The target is the NinB protein from Pantoea.

Target sequence: MNIPPQGIRLTSQNFITVSESISEDLRRGRSFRLRLEPWSERRTLSQNALFHLWMKELSDFLIKRGRSQCSPEWCKDAMKFTFLGFETNTYTDVKTGAQIERESLRMTSKLRASEMHHFMTQVQSWSLDIGCFLKVPATSEFFELSRKQEE

Starting minibinder sequence: MKEKKLKLSKNDFLFLQMYFFFKGVDPPEGLIKNDDKVTREEAEEMLEFVEEQLKKEPTKKARVMYRILKEALAQ

The predicted pose of the binder on its target:
């Protein structure tokens, strides 16, 4: 019997094979403790992954309407510019002693899940206003967080 | 073609593009091209718009655009 310590994903496709391997050991007089838990699936689409798909959808929409500069990367930065804003760093100029401010866009990778959901909600609302319908899969983190807030 | 063009950093050019895109006004032609350059006339035109926005509502985005345009025009 070759079941890893972390367990095995049991499906309708492998049930018979797994059962046969256990049956042999049971015939030999071995006993087991069986635990069944729902499998934690990685197919749930993260908010970051969905956001990237949305930027491809938005880009296609805008390019079709004559906005050829609106690549997926441009759209991603444009949404961050609009709804997240700037992160400002202050430096001291070694020549003059004056303080220098330089702005960069806030990073989505540093947002908490609730902050990312709020940001994506703003993006979704804006895209709808311009007629772009961003797809939301039922098996996505964004969908689940949206359901909780509508309660 | 004879116009002396001001070169912007990639970030500054993108910020101007995005600002005018979301304001819903027609951007200067130089912002539509992705060559990181605008004419002095275009920069002055954008600066006038940004100055008016600052009078109405002094947002951080408008202040950043003001800085970008003033630095570009100082070239």
């Amino acid at each position: 019997m070759n079941i890893p310590p972390q367990g095995i994903r049991l499906t309708s496709q492998n049930f018979i094979t797994v059962s046969e391997s256990i049956s042999e050991d049971l015939r030999r007089g071995r006993s087991f403790r069986l635990r069944l838990e729902p499998w934690s699936e990685r197919r749930t689409l993260s908010q970051n992954a969905l956001f990237h798909l949305w930027m491809k959808e938005l880009s296609d929409f805008l390019i079709k309407r004559g906005r050829s500069q609106c690549s997926p990367e441009w759209c991603k930065d444009a949404m961050k510019f609009t709804f997240l804003g700037f992160e400002t760093n202050t430096y001291t100029d070694v020549k003059t002693g004056a303080q220098i401010e330089r702005e960069s866009l806030r990073m989505t990778s540093k947002l908490r899940a609730s902050e990312m959901h709020h940001f994506m909600t703003q993006v979704q609302s804006w895209s709808l206003d311009i007629g772009c319908f961003l797809k939301v899969p039922a098996t996505s983190e964004f969908f689940e967080l949206s359901r909780k807030q509508e309660e | 073609m004879k116009e002396k063009k001001l070169k912007l950093s990639k970030n500054d050019f993108l910020f101007l593009q995005m600002y005018f895109f979301f304001k819903g006004v027609d951007p200067p032609e130089g912002l539509i091209k992705n060559d990181d350059k605008v004419t002095r006339e275009e920069a002055e035109e954008m600066l006038e718009f940004v100055e008016e926005q600052l009078k109405k509502e002094p947002t951080k985005k408008a202040r950043v655009m003001y800085r970008i345009l003033k630095e570009a025009l100082a070239q």

All structures and effects on binding here are computed rather than measured, with each verdict resting on how a structure prediction model rates the interface.

## Variant 1: F21E

Q: What happens when F21E puts an acid in place of an aromatic ring on the binder's first helix?

A: F21E is predicted to bind worse. The original phenylalanine nestles among target L62, R67, W74 and W126, whereas the glutamate version cannot be placed reliably on the target. Despite the nearby arginine, this pocket is probably too greasy for a negative charge. The starting sequence remains the working design.

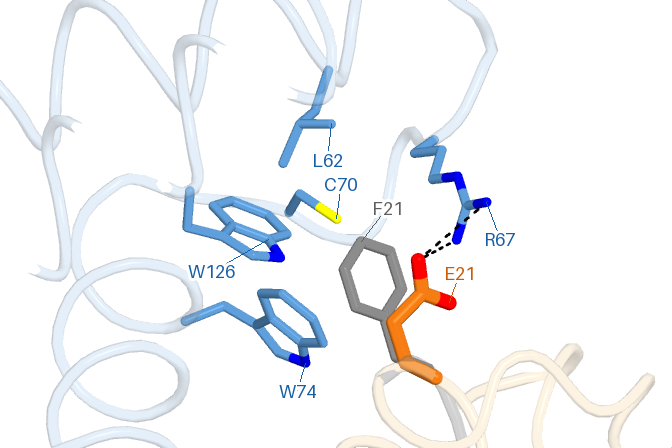
F21E, with the old side chain in gray, the new one in orange, and target L62, R67, C70, W74 and W126 in blue. Here and below, any dashes link polar atoms that lie close in one sampled model; a bond that most other predictions lack is treated as absent in the text.

## Variant 2: L14E

Q: How does glutamate fare earlier in the same helix, as L14E?

A: L14E comes out ahead in the prediction and joins the working design. Leucine only grazes target W74, while glutamate rests against it. That closer fit may help, as may having a polar group at the edge of the interface. However, E14 also sits near the like-charged target D77, so the contacts explain the gain only in part.

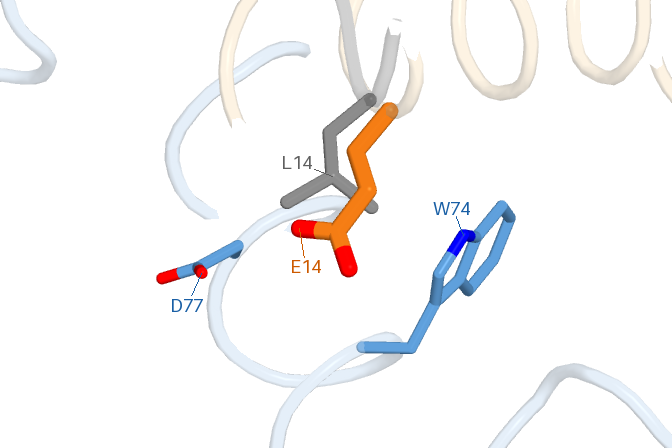
L14E beside target W74 and D77.

## Variant 3: M18Y

Q: What does M18Y do by exchanging a flexible chain on helix 1 for a phenol ring?

A: M18Y leaves predicted binding about the same. Tyrosine covers target W74, D77, A78 and F81, just as methionine does. Around it, binder Q17 settles against target W74 and binder K61 against target F86, while binder E14 slips off W74. These shifts may offset one another, and the working design keeps M18.

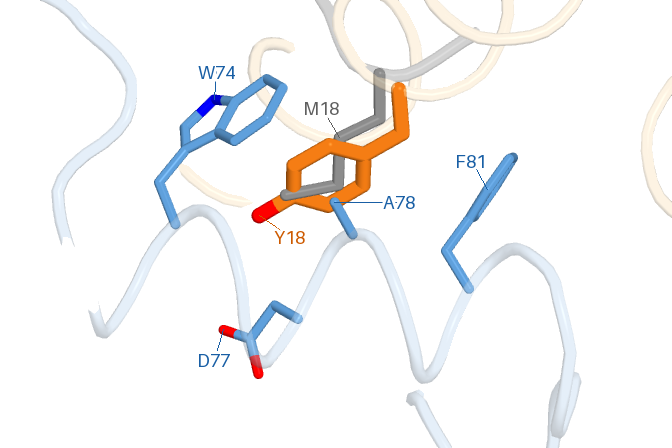
M18Y among target W74, D77, A78 and F81.

## Variant 4: Q17V

Q: Q17V trades an amide on helix 1 for a small, branched hydrocarbon. What follows?

A: Predicted binding is much weaker with Q17V, which is set aside. Glutamine forms a hydrogen bond with target W74, but the valine side chain cannot make one and hardly reaches that residue. Binder E14 also loses its contact with W74, and binder F21 its contact with target W126. The hydrogen bond may help seat this whole stretch of helix.

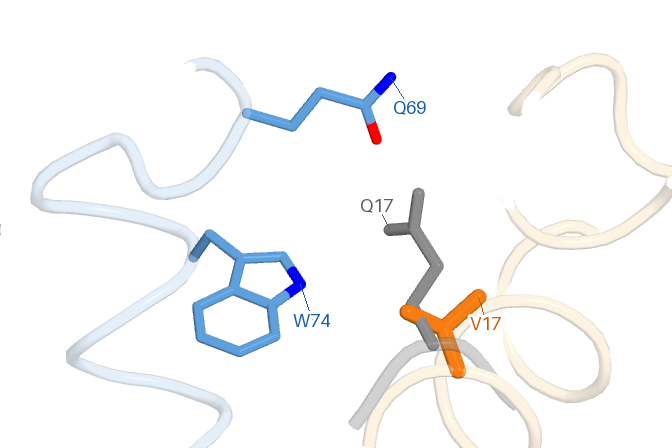
Q17V near target Q69 and W74.

## Variant 5: R67N

Q: On the binder's fourth helix, what is the effect of R67N?

A: R67N is expected to hurt. Binder R67 forms a salt bridge with target E103, while the shorter, neutral asparagine has no lasting contact with the target. Binder K60 picks up a salt bridge to E103, but this apparently does not make up the loss. The arginine stays.

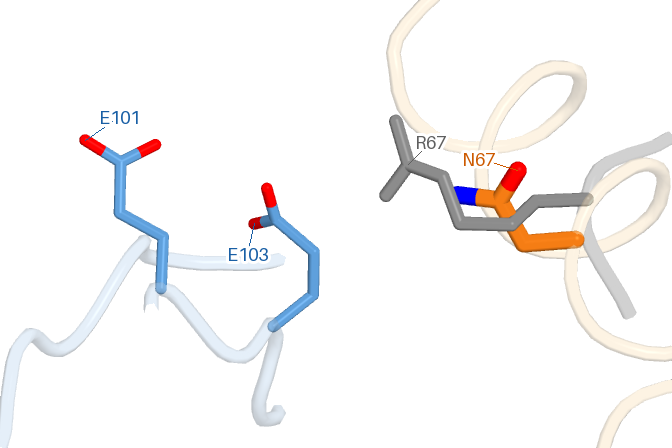
Binder mutation R67N with target E101 and E103.

## Variant 6: F21W

Q: How does the pocket around binder position 21 respond to the larger ring of F21W?

A: F21W comes out far behind in the prediction. Tryptophan still meets target L62, R67 and W74, and it adds C70, but it gives up the contact with W126. The bulkier ring probably cannot sit where phenylalanine does. Together with F21E, this suggests that the pocket selects for shape as well as nonpolar character, and F21 is retained.

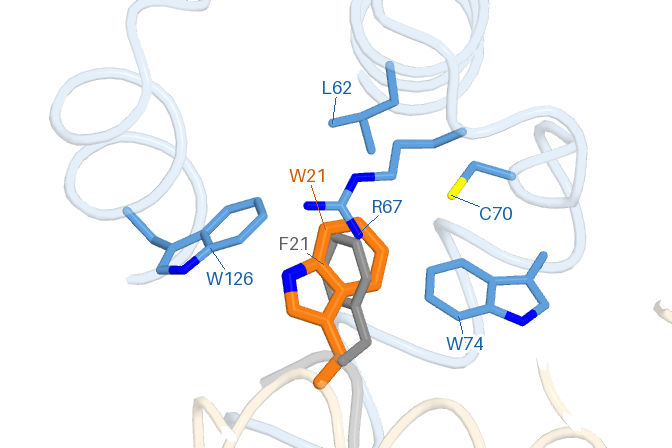
F21W surrounded by target L62, R67, C70, W74 and W126.

## Variant 7: M18L

Q: What comes of M18L, which keeps the side chain nonpolar but gives it a branch?

A: The M18L variant is expected to be a weaker binder and is dropped. Leucine touches the same target residues as methionine: W74, D77, A78 and F81. The differences lie with its binder neighbors, as Q17 loses its hydrogen bond to target W74, F21 parts from target W126, and E14 shifts from target W74 to D77. The branch may nudge the helix out of position.

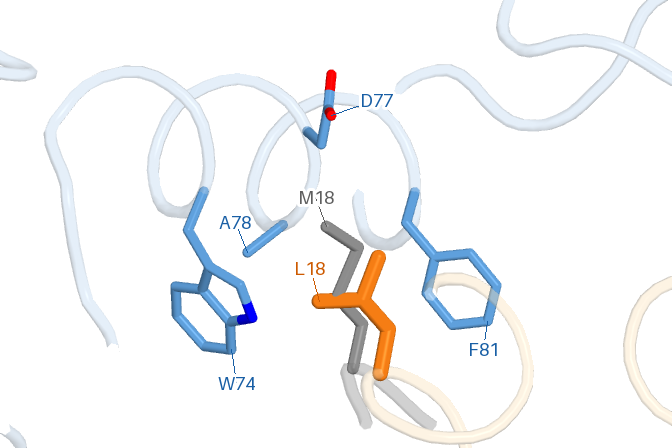
M18L against target W74, D77, A78 and F81.

## Variant 8: F22A

Q: Where does F22A, a change from a ring to a methyl group on helix 1, leave the design?

A: F22A is predicted to bind far worse. Phenylalanine lies across target A78, M79, T82 and W126, and with alanine the model finds no dependable arrangement for the complex. A methyl group is probably too small to cover this largely nonpolar patch. The working design is unchanged.

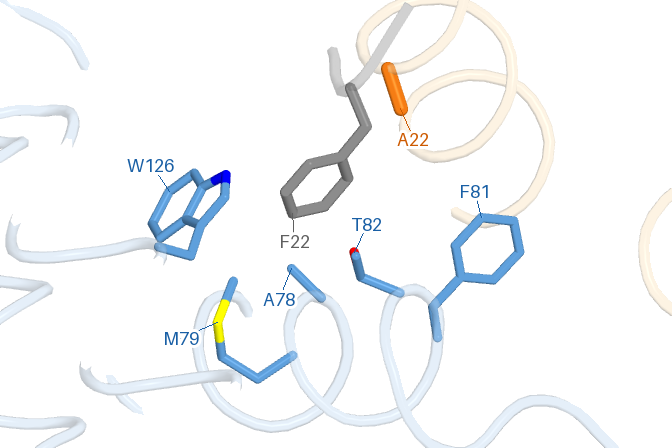
F22A with target A78, M79, F81, T82 and W126.

## Variant 9: K60N

Q: How does the design respond when K60N swaps a lysine on helix 4 for a neutral amide?

A: With K60N, predicted binding is weaker. Lysine lays its long chain against target F86 and forms a hydrogen bond with target T88. Asparagine only brushes F86, and it seems to lack the reach for either job. K60 stays in place.

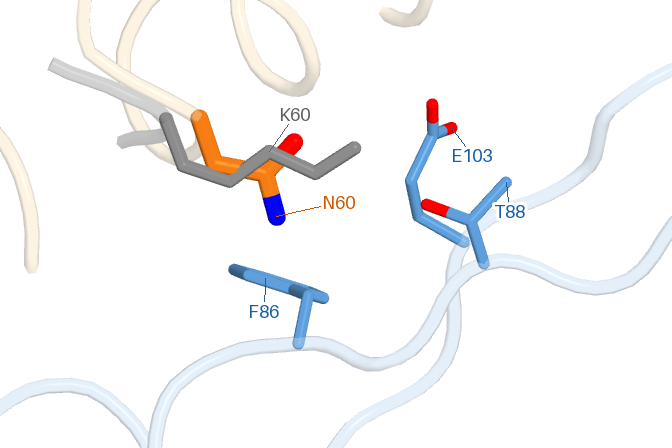
K60N alongside target F86, T88 and E103.

## Variant 10: F15L

Q: F15L replaces one nonpolar residue on helix 1 with another. How does it compare?

A: F15L is expected to hurt a great deal and is not kept. Leucine still contacts target F81, F86 and L105, although binder F22 loses touch with target T82. The contacts alone do not account for so large a drop. Plausibly, a broad, flat ring fits against the target's phenylalanines more snugly than leucine can.

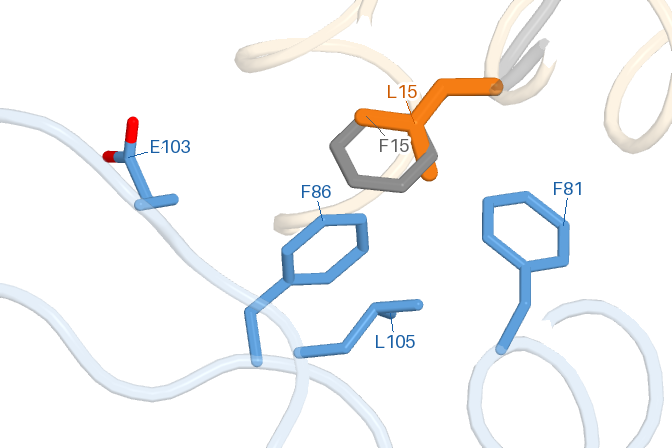
F15L among target F81, F86, E103 and L105.

## Variant 11: M18F

Q: What does M18F bring by placing a plain aromatic ring at binder position 18?

A: M18F is predicted to bind better, so the working design becomes L14E/M18F. Phenylalanine keeps methionine's target partners, W74, D77, A78 and F81. Elsewhere, binder K61 gains contact with target F86 and binder E14 loses contact with target W74. A rigid ring may fill the space between W74 and F81 well, without leucine's early branch or tyrosine's polar hydroxyl.

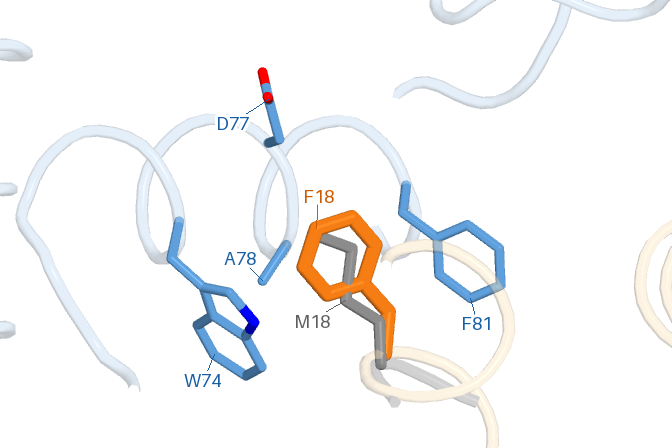
M18F framed by target W74, D77, A78 and F81.

## Variant 12: I32L

Q: What results from I32L, on the binder's second helix?

A: I32L comes out about level in the prediction. Isoleucine has no consistent target contact, and leucine just skims target Q69. Binder N34 gains a hydrogen bond to the backbone of Q69, but these peripheral additions appear to count for little. The mutation is not carried forward.

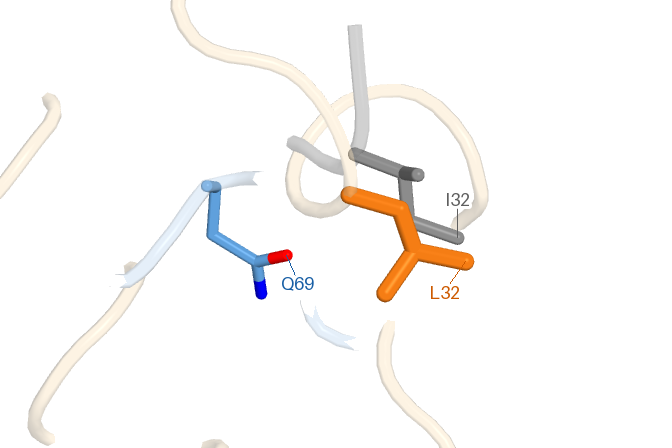
I32L next to target Q69.

## Variant 13: F18R

Q: F18R brings a positive charge to a position beside target D77. How does it turn out?

A: The F18R variant is expected to be a much weaker binder. Phenylalanine sits against target W74, D77, A78 and F81, but with arginine no trustworthy binding geometry emerges. Any attraction to D77 is probably outweighed by the cost of burying a charge among the other, nonpolar residues. F18 is retained.

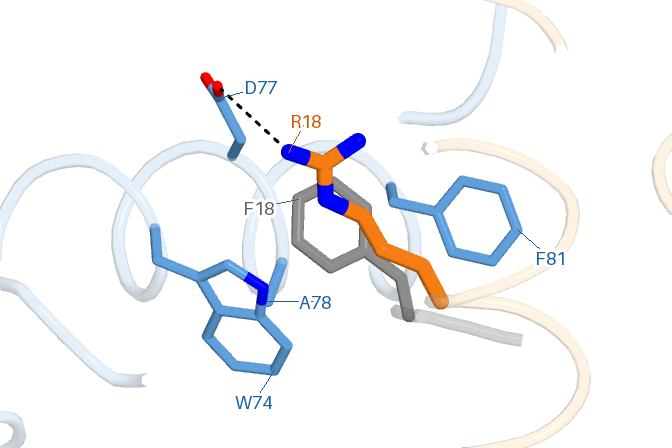
F18R with target W74, D77, A78 and F81.

## Variant 14: E71K

Q: What happens when E71K reverses a charge near the end of helix 4?

A: E71K comes out behind in the prediction. Glutamate forms a salt bridge with target R102, whereas lysine finds no stable partner and would tend to be repelled by that arginine. Binder R67 is no longer close to the like-charged R102, yet that relief seems insufficient to repay the lost pairing. The working design keeps E71.

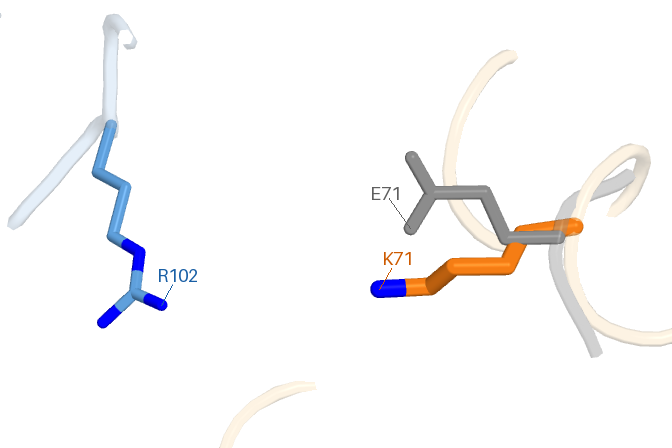
E71K near target R102.

## Variant 15: K61L

Q: Binder K61 lies among aromatic target residues, so how does the nonpolar replacement K61L fare?

A: Predicted binding is far weaker with K61L. Lysine rests against target F81, T82 and F86 and hydrogen bonds to the backbone of F81 and T82. Leucine preserves the contacts with the rings but has no amine for those bonds, which is the likely cost. A new hydrogen bond from binder N11 to the backbone of target E103 does not compensate, and K61 stays.

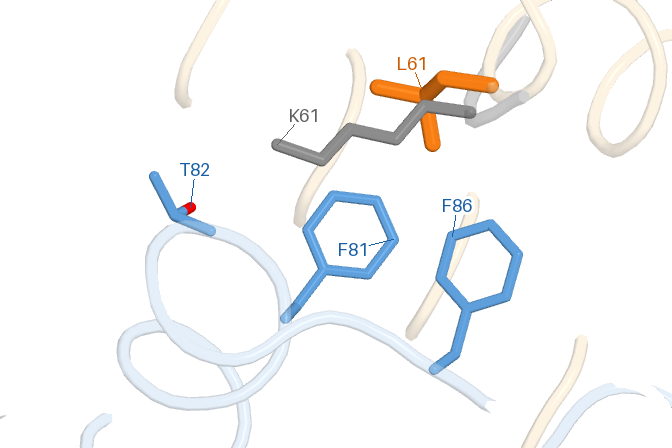
K61L beside target F81, T82 and F86.

## Variant 16: F22I

Q: What is the effect of F22I, which puts a branched aliphatic side chain at binder position 22?

A: F22I is expected to help, making the working design L14E/M18F/F22I. Isoleucine holds on to target T82 and W126 while giving up phenylalanine's contacts with A78 and M79, so the contacts do not explain the gain. Given the F22A result, one reading is that this site needs nonpolar bulk but accommodates a compact side chain more easily than a ring.

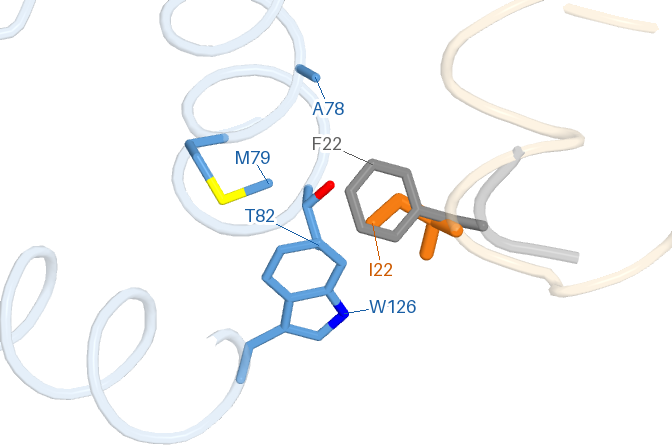
F22I with target A78, M79, T82 and W126.

## Variant 17: Y19E

Q: How does Y19E, from phenol to carboxylate on helix 1, affect the design?

A: Y19E is predicted to bind much worse and is discarded. Tyrosine leans on target F81, and once it becomes glutamate the binder's placement is uncertain. The mutation probably strips cover from F81 while setting a charge beside the nonpolar center of the interface.

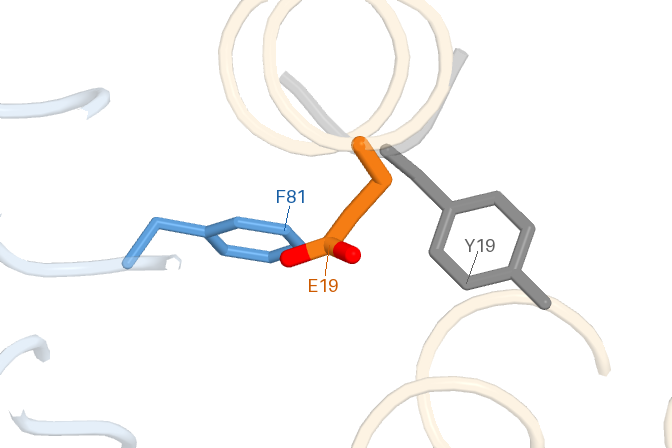
Y19E, overlaid on the working design's pose, next to target F81.

## Variant 18: Q17I

Q: Q17I offers binder position 17 a hydrocarbon one carbon larger than valine. What is the outcome?

A: Q17I falls far behind in the prediction. Glutamine both lies against target W74 and hydrogen bonds to it, while isoleucine keeps only the nonpolar contact. Binder F21 also separates from target L62. As with Q17V, the missing hydrogen bond is a likely cause, though branching near the backbone could contribute in both. Q17 remains.

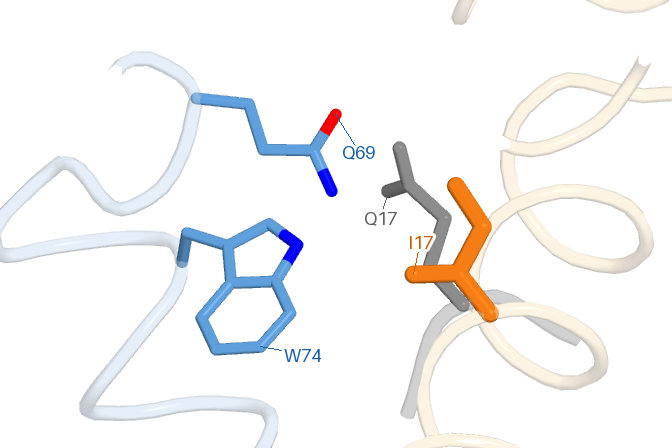
Q17I alongside target Q69 and W74.

## Variant 19: F18Y

Q: What does adding a hydroxyl to the ring through F18Y do?

A: F18Y is expected to hurt, so F18 stays. Both rings contact target W74, D77, A78 and F81, leaving no obvious explanation in the contacts. The hydroxyl may be crowded, or may shed water without finding a partner. This agrees with the earlier predictions, in which tyrosine only matches methionine and phenylalanine surpasses it.

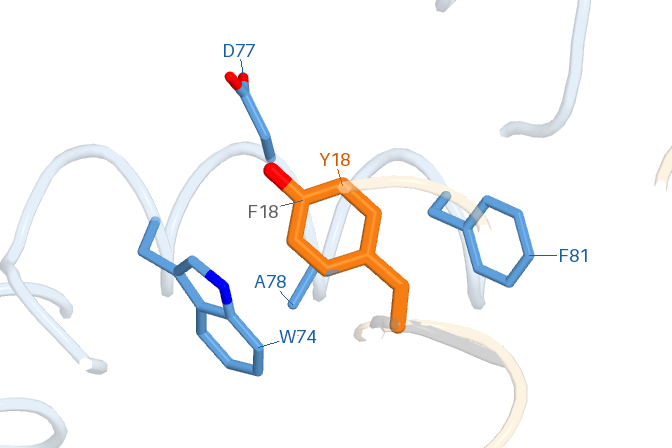
F18Y amid target W74, D77, A78 and F81.

## The final design and what NinB wants

The best design overall carries L14E/M18F/F22I. It is predicted to bind far better than the starting sequence, and its interface is modelled with confidence.

Final sequence: MKEKKLKLSKNDFEFLQFYFFIKGVDPPEGLIKNDDKVTREEAEEMLEFVEEQLKKEPTKKARVMYRILKEALAQ

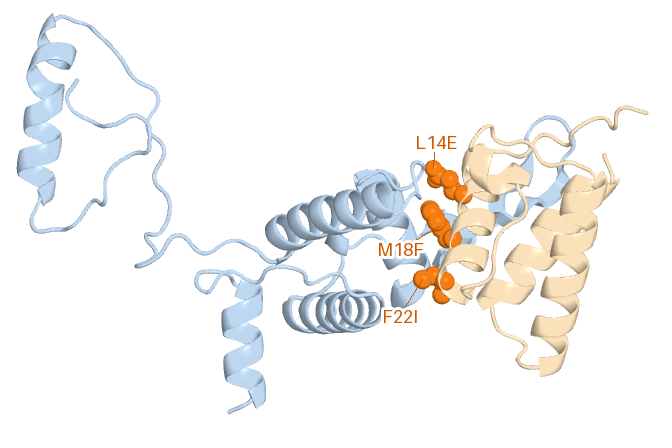
The whole final complex, with the target in pale blue, the binder in pale orange, and the side chains changed by L14E/M18F/F22I as orange spheres.

The predictions favor a first helix that presents closely fitted nonpolar side chains to the target's aromatic surface. Binder F15 meets target F81, F86 and L105, binder F18 spans target W74 to F81, and binder Y19 adds cover on F81. Binder F21 suits the pocket of target L62, R67, W74 and W126, while position 22 does best with isoleucine against target T82 and W126.

Around this core, the predictions favor polar residues with enough reach. Binder Q17 hydrogen bonds to target W74, and glutamate is preferred to leucine at binder position 14. On helix 4, K60 and K61 both lie against target F86, with K60 pairing with target E103 and K61 bonding to the backbone of target T82. Binder R67 and E71 supply charges opposite to target E103 and R102. Binder V64 and M65 add contacts with target F86 and F81, respectively, though neither position is varied.

The predictions disfavor the charges tried at binder positions 18, 19 and 21, leucine at 15 or 18, tryptophan at 21 and alanine at 22. They also argue against giving up the hydrogen bonds and salt bridges of positions 17, 60, 61, 67 and 71, even where a nonpolar replacement still touches the target.